# Mutating a nanobody against a cyanobacterial tail fiber protein

The surface this nanobody covers, on a tail fiber protein from Cyanophyceae, combines a helical stretch, short strands and neighboring loops. It mixes acidic side chains with arginines, tyrosines and a few aliphatic residues. All structures and binding effects here are model predictions, and experiments might show otherwise.

Target sequence: MTQETETNLETTALPVIQGVPIGTILPYGGDVYASSVRVSLANQGWLVCDGEQYDVTDYPDLSQVIGFFFGGNLRNQFNVPDLRGMFLRGVDGGAGKDPDAKSRVALVNGGNTGDNVGSYQQDEFKTHNHKIMLWPRSFRGADGDDKPYDNQGSVDGSTSDSGGNETRPKNIYVNYIIKAKNV

Starting nanobody: QVQLVESGGGLVQAGDSLRLSCAASGRVSSIDAMAWFRQAPGKEREFVAAIRWVEGGKYYADSVRGRFTISKDNAKNTVNLRMNSLKSEDTAIYYCAALKESLTLRSLQPSKADYWGQGTQVTVSS

A model of the two together, with the target as the first chain:
């Protein structure tokens, strides 16, 4: 049996690559619906951002970073973000780039609202309108002919519907993962 | 391959608490998630709560959220359901289920379960 002996080796210090901070959210191109993929991610310290609830005691570092920003029971169980079908946006933080930052709502009960991490905002068009002139139905005048109603004012109308179910840019799906533990 | 045995059911009064346990044996390493379902007389079996075996992620049906707590003990291969503030509407046979693969814990259907326990009766009287 060879005995292990410690030798004094002079070594050049190798750079130590620090892992990403707890709470970091990254796009992930793998299929997180495969349980082998989810387990492999968990073993590397990552959870899928699918809104599941976790015990603080199982993920204390993540809980300390994100708290109940994305919901939970406000005690000992917190949610990871549910980012399925979502675009991410930087918190406005008083920059004035999100004019509706104060009216943002919680995605799930107990989560953050307003100009805070975790708040949700529905898609929307910027304010616009289009005036059209509609003549009322013809009225038979005293002499029996059809004439437009007098044009002292317009009658507002609307067009038929156009567009789809939401306002969105072209996009490609990825999953999102969040760093939950150092491993 | 996996056997599930429930325990802890019984007769209680509204407002009481109960704790159900489900012991798993056999090839438990194949389990991705454990779940509780329930079936009231004359109704379809419905989802109650689920927990991922490794990650510990949980989901609760809206009807029990805040009142029921699912937990696991991997060393004992058990899943527990603590039921607080019981209502007469909670009366049902409660079934433990195991899933070898689960895409999402939200809105689990009974057809997704690979293994079932025999069930345990919970009766809540007013």
């Amino acid at each position: 049996m060879t005995q292990e002996t410690e030798t004094n080796l002079e070594t050049t210090a190798l750079p130590v690559i620090q892992g990403v901070p707890i709470g970091t959210i990254l796009p992930y191109g793998g299929d997180v619906y495969a349980s082998s993929v989810r387990v492999s991610l968990a073993n590397q310290g990552w959870l899928v951002c699918d809104g599941e609830q976790y015990d603080v005691t199982d993920y204390p570092d993540l809980s300390q970073v994100i708290g109940f920003f994305f919901g939970g029971n406000l005690r000992n169980q917190f949610n990871v973000p549910d980012l399925r079908g979502m675009f991410l946006r930087g918190v406005d933080g008083g920059a004035g780039k999100d004019p509706d930052a104060k009216s943002r709502v919680a995605l799930v009960n107990g989560g953050n609202t307003g100009d805070n991490v975790g708040s949700y905002q529905q898609d929307e068009f910027k304010t616009h309108n289009h005036k059209i002139m509609l003549w009322p139905r013809s009225f038979r005048g005293a002499d029996g002919d059809d004439k437009p109603y007098d044009n002292q004012g317009s009658v507002d109308g609307s067009t038929s519907d156009s567009g789809g179910n939401e306002t969105r840019p072209k996009n490609i799906y990825v999953n999102y993962i969040i760093k939950a533990k150092n491993v | 391959q996996v056997q599930l045995v429930e325990s802890g059911g019984g007769l209680v009064q509204a407002g009481d608490s109960l704790r159900l346990s489900c012991a798993a044996s056999g090839r438990v390493s194949s389990i991705d998630a454990m779940a509780w379902f329930r079936q009231a007389p004359g109704k379809e079996r419905e989802f109650v709560a689920a927990i991922r075996w490794v990650e510990g992620g949980k989901y609760y049906a809206d009807s029990v959220r805040g009142r029921f707590t699912i937990s696991k003990d991997n060393a004992k291969n058990t899943v527990n359901l603590r039921m607080n503030s019981l209502k007469s509407e909670d009366t049902a046979i409660y079934y433990c289920a195991a899933l070898k693969e689960s895409l999402t814990l939200r809105s689990l259907q009974p057809s997704k379960a690979d293994y079932w326990g025999q069930g345990t009766q919970v009766t809540v009287s007013s």

Numbering runs sequentially along each chain, without an antibody scheme. Each mutant is made from and compared with the parent, the best design so far.

## G to M at position 56 and K to Y at position 58

In CDR2, binder G56 grazes target Q53 and Y54, while K58 makes a backbone hydrogen bond with target Q53 and a salt bridge with target D55. After both mutations, the binder is predicted to bind far more loosely. It has no reliable pose, and either added bulk or the missing charge could be responsible.

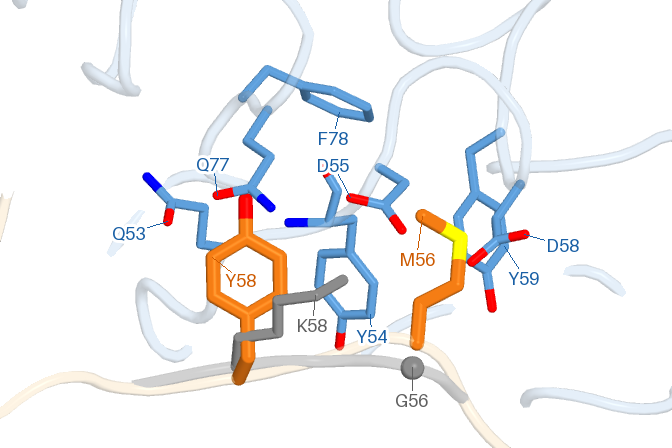
Mutations G to M at 56 and K to Y at 58 on the parent's pose near target Q53, Y54 and D55, with old side chains gray, new ones orange and target residues blue. These views use one predicted model apiece and draw its polar contacts as dashes; only those that persist from model to model count as bonds in the text.

## G to I at position 56

Here the glycine beside target Q53 and Y54 changes alone. Bearing isoleucine, the binder is expected to bind much less strongly. Its placement becomes uncertain, perhaps because a branched side chain lacks room or restricts a turn that glycine allows.

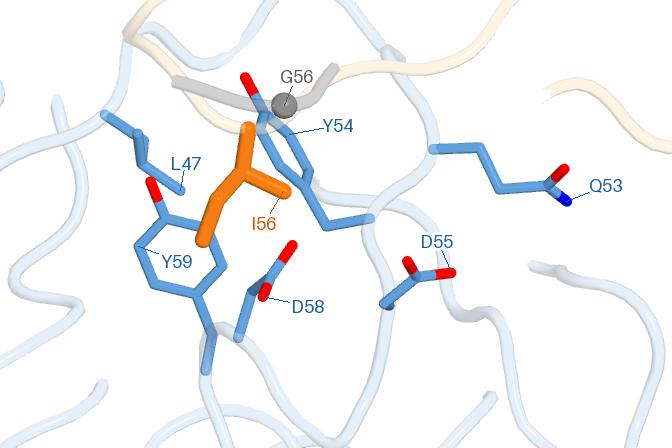
G to I at 56, laid on the parent's pose near target Q53 and Y54.

## G to V at position 57 and E to V at position 101

Binder G57 brushes target E52, Q53 and Y54, and E101 in CDR3 brushes target Y33 and A34. With both valines, binding is expected to fall far below the parent's. No dependable pose emerges. Crowding at the target strand is plausible, but the two effects cannot be separated.

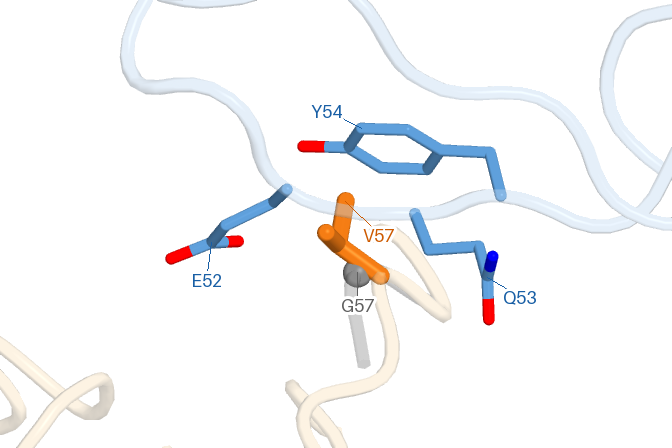
G to V at 57, laid on the parent's pose beside target E52, Q53 and Y54.

## R to I at position 52

Binder R52 forms a salt bridge with target E52 and also lies against target R38, despite their like charges. This mutant is one to drop, with far worse predicted binding. The model cannot place it reliably, probably because isoleucine offers neither the reach nor the charge to engage the glutamate.

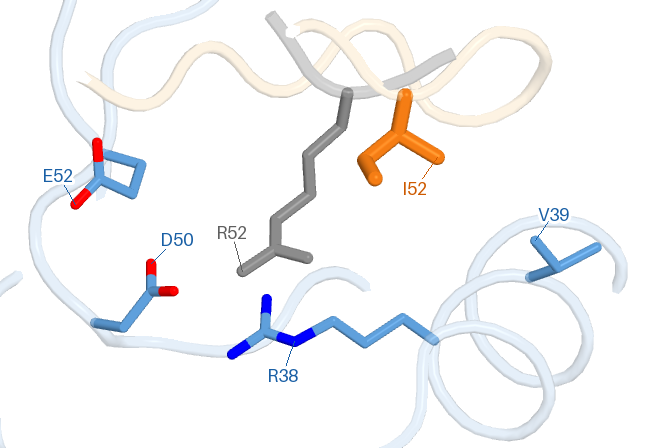
R to I at 52, with target R38, D50 and E52.

## K to E at position 58

Binder K58 pairs with target D55 and bonds to the backbone of target Q53. Introduce glutamate and you get a steep decline in predicted binding. The pose is lost, presumably because an attraction to the aspartate becomes a repulsion.

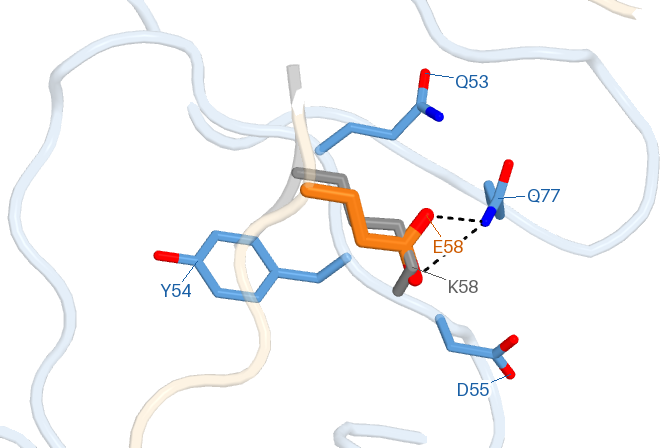
K to E at 58, with target Q53, Y54 and D55.

## R to K at position 52

This mutation keeps the positive charge that binder R52 presents to target E52. Lysine here strongly disfavors binding in the model. It stays near target R38 but loses the salt bridge, and small contact gains by binder K58 and R106 do not compensate. Arginine's length and broad guanidinium group seem to matter beyond charge.

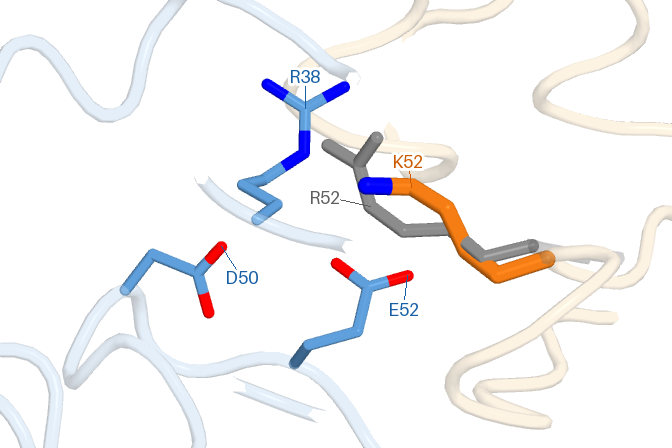
R to K at 52, with target R38, D50 and E52.

## E to D at position 55 and T to D at position 104

Binder E55 makes a salt bridge with target R38, rests on target L47 and hydrogen-bonds through its backbone to target Y59. Binder T104 skims target R84. After these mutations, the binder is predicted to bind more loosely.

Binder D55 keeps the old contacts and adds target Y54, while D104 settles against target Y33. Elsewhere, binder R106 gains contact with target R84, but binder D32, R52 and L103 lose packing against target S35, E52 and Y33, respectively. That loosening may explain the decline, though neither mutation is isolated.

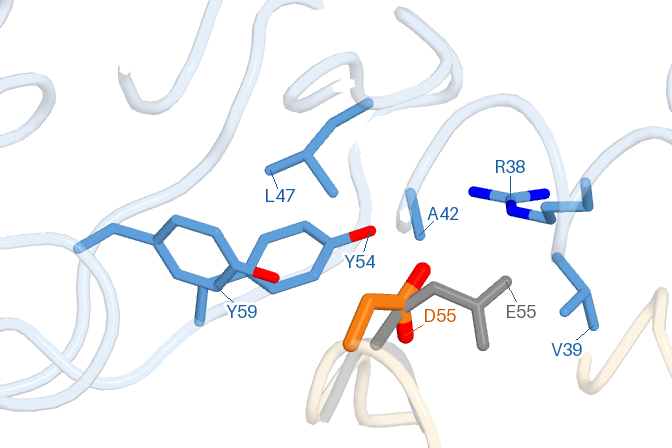
E to D at 55, with target R38, L47, Y54 and Y59.

## E to I at positions 55 and 101

Binder E55 pairs with target R38, whereas E101 only grazes target Y33 and A34. Bearing two isoleucines, the binder is expected to bind less strongly. I55 keeps the backbone bond and nestles against target R38, A42 and Y54, while I101 remains peripheral. The new packing may not repay the lost salt bridge, although position 101 could contribute.

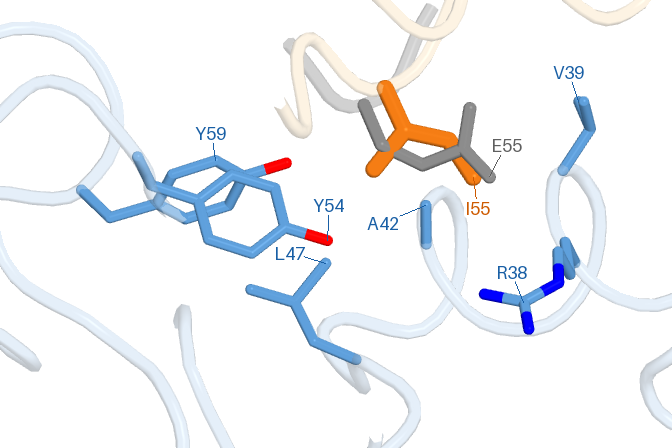
E to I at 55, with target R38, A42, Y54 and Y59.

## G to Y at position 56

An aromatic ring replaces the glycine that skirts target Q53 and Y54. Binding is expected to decrease sharply relative to the parent. The complex has no trustworthy pose, which, as with isoleucine, suggests that this turn cannot take bulk.

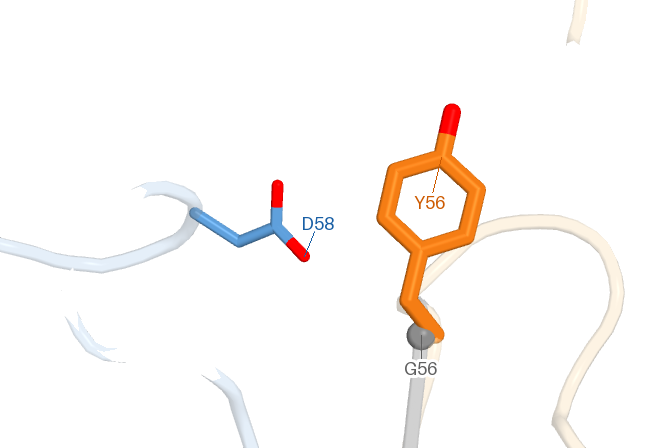
G to Y at 56, with target D58.

## R to E at position 52

This reverses the charge of binder R52, which sits between target R38 and E52. The mutant is a discard, predicted to bind far worse, and it finds no settled pose. Glutamate might suit target R38, but it would face like charge at E52 and, like isoleucine and lysine, lacks the guanidinium.

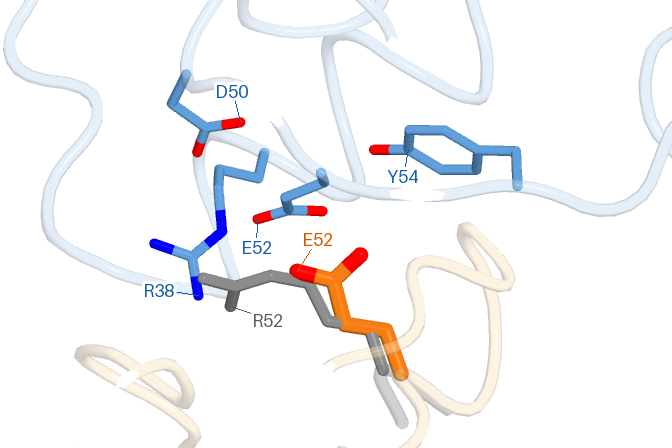
R to E at 52, with target R38, D50 and E52.

## G to L at position 56 and G to W at position 57

Both binder glycines lie lightly along target Q53 and Y54. Introduce leucine and tryptophan and the result is a large drop in predicted binding. The pose is again uncertain. Earlier mutants suggest that position 56 could suffice to explain this, so tryptophan's share is unknown.

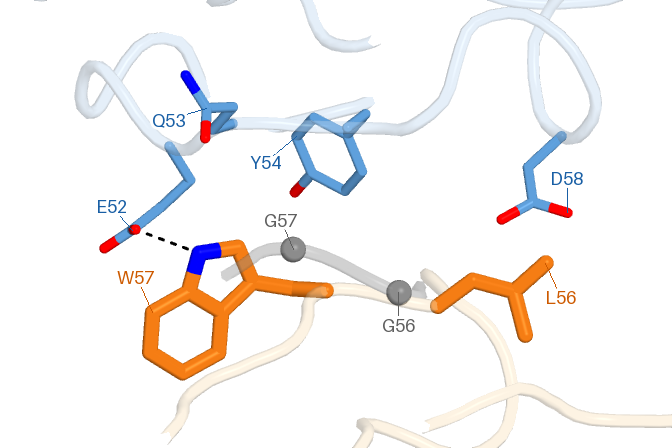
G to L at 56 and G to W at 57, with target E52, Q53, Y54 and D58.

## S to Y at position 102 and T to D at position 104

In CDR3, binder S102 has no persistent target contact and T104 only skims target R84. Together these mutations favor binding in the model, and this mutant becomes the parent.

Y102 lies against target Y33, R38 and D50 and hydrogen-bonds to D50, while D104 now forms a salt bridge with target R84. Binder E55 and K58 gain packing, and D32, R52 and L103 lose some. CDR3 seems to have gained anchors, though this pair alone cannot apportion the credit.

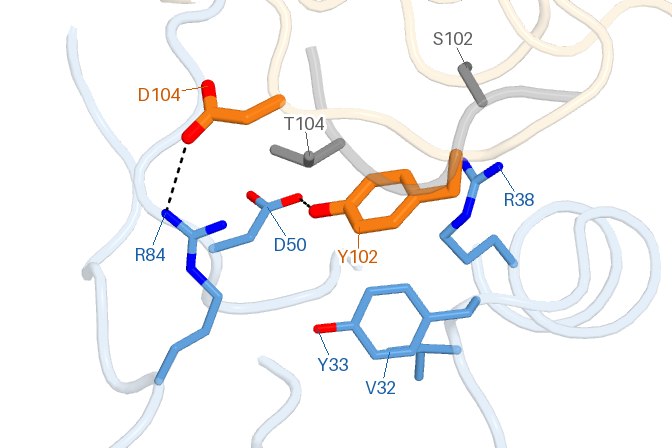
S to Y at 102 and T to D at 104, with target Y33, R38, D50 and R84.

## Y to E at position 102

Binder Y102 contacts target Y33, R38 and D50. After the change to glutamate, the binder is predicted to bind more loosely. E102 only brushes target R38, and renewed packing by binder R52 and L103 falls short. Losing the ring and the bond to D50 is the likely cost.

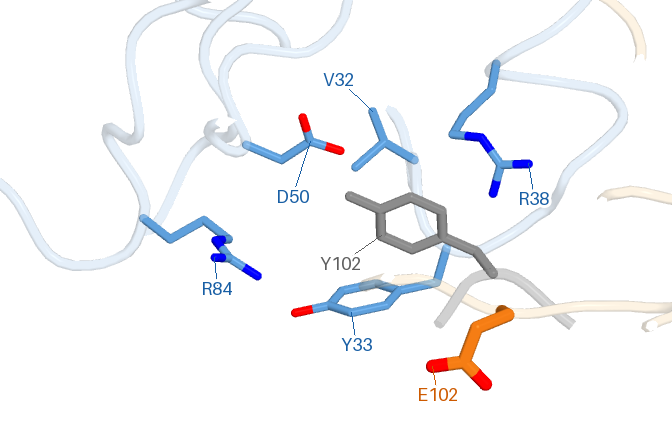
Y to E at 102, with target Y33, R38 and D50.

## V to I at position 54 and Y to L at position 102

Binder V54 rests on target V39, and Y102 bonds to target D50. Bearing both substitutions, the binder is expected to bind less strongly. I54 leaves V39 and merely grazes target A42 and N43, while L102 has no lasting contact. Either loss could account for the decline.

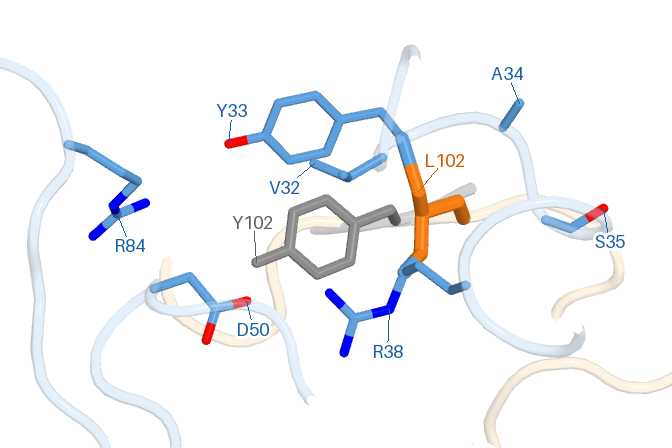
Y to L at 102, with target Y33, R38 and D50.

## Y to F at position 102

This removes only the hydroxyl from the binder tyrosine that meets target Y33, R38 and D50. Binding is expected to fall far below the parent's. F102 holds no stable contact, suggesting that the hydrogen bond to D50 seats the ring. The contacts do not explain why phenylalanine fares worse than glutamate.

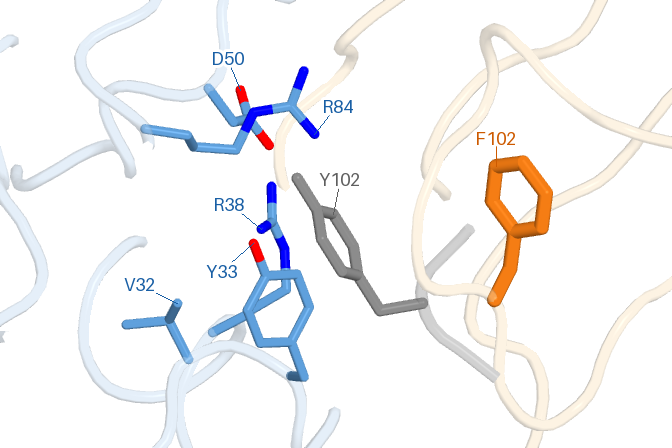
Y to F at 102, with target Y33, R38 and D50.

## L to V at position 103

In the parent, binder L103 has no persistent contact with the target. The valine mutant is a keeper, with better predicted binding, and becomes the parent. V103 makes no lasting contact either, and binder Y102 loses packing against target D50 while keeping its hydrogen bond. The contacts do not explain the gain; an effect on loop shape is possible.

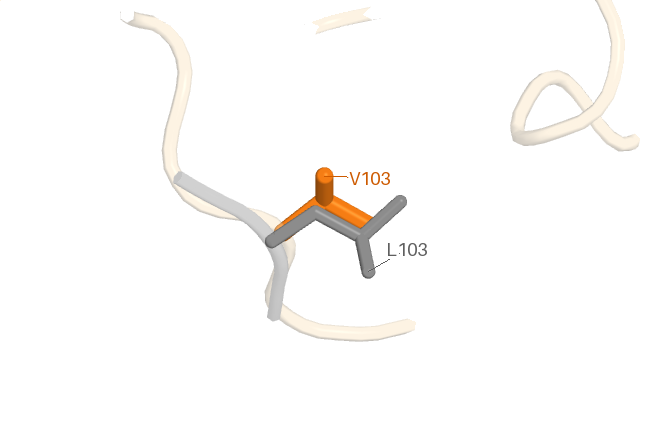
L to V at 103, with no target residue close enough to draw.

## L to F at position 105

Binder L105 only brushes target E52 in this parent. Introduce phenylalanine and you get essentially no shift in predicted binding, so leucine stays. The ring rests on target E52, but binder E55 loses contact with target Y54, and the two changes may cancel.

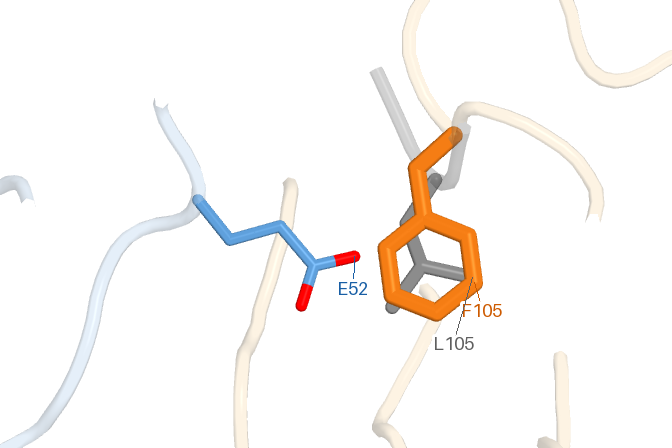
L to F at 105, with target E52.

## What this target wants from a binder

The best design carries S to Y at position 102, L to V at position 103 and T to D at position 104. It has a confidently modelled interface and far better predicted binding than the start.

Final nanobody: QVQLVESGGGLVQAGDSLRLSCAASGRVSSIDAMAWFRQAPGKEREFVAAIRWVEGGKYYADSVRGRFTISKDNAKNTVNLRMNSLKSEDTAIYYCAALKEYVDLRSLQPSKADYWGQGTQVTVSS

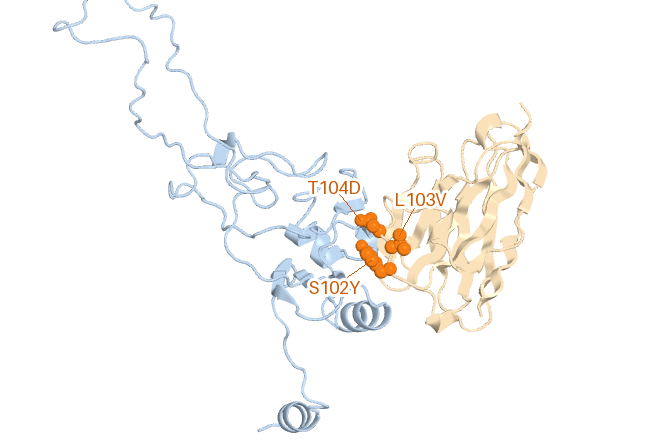
The whole final complex, with the target pale blue, the binder pale orange and side chains that differ from the start as orange spheres.

In CDR2, the predictions favor arginine at binder position 52 for target E52, an acid at 55 for target R38, and lysine at 58 for target D55. Valine at 54 covers target V39. Glycine is the safest choice at 56 and 57, although 57 changes only in paired mutants.

In CDR3, they favor tyrosine at 102, with its ring against target Y33 and R38 and its hydroxyl available to D50, and valine over leucine at 103. Aspartate at 104 pairs with target R84, but its separate contribution is untested. Binder R106 bonds to the backbone of target D50 and G51, and binder D32 in CDR1 bonds to target S35; neither is varied.

The predictions argue against bulk at 56, charge reversal at 52 or 58, even lysine at 52, and loss of the hydroxyl at 102. On this surface, well-placed polar groups appear to count for more than added hydrophobic area.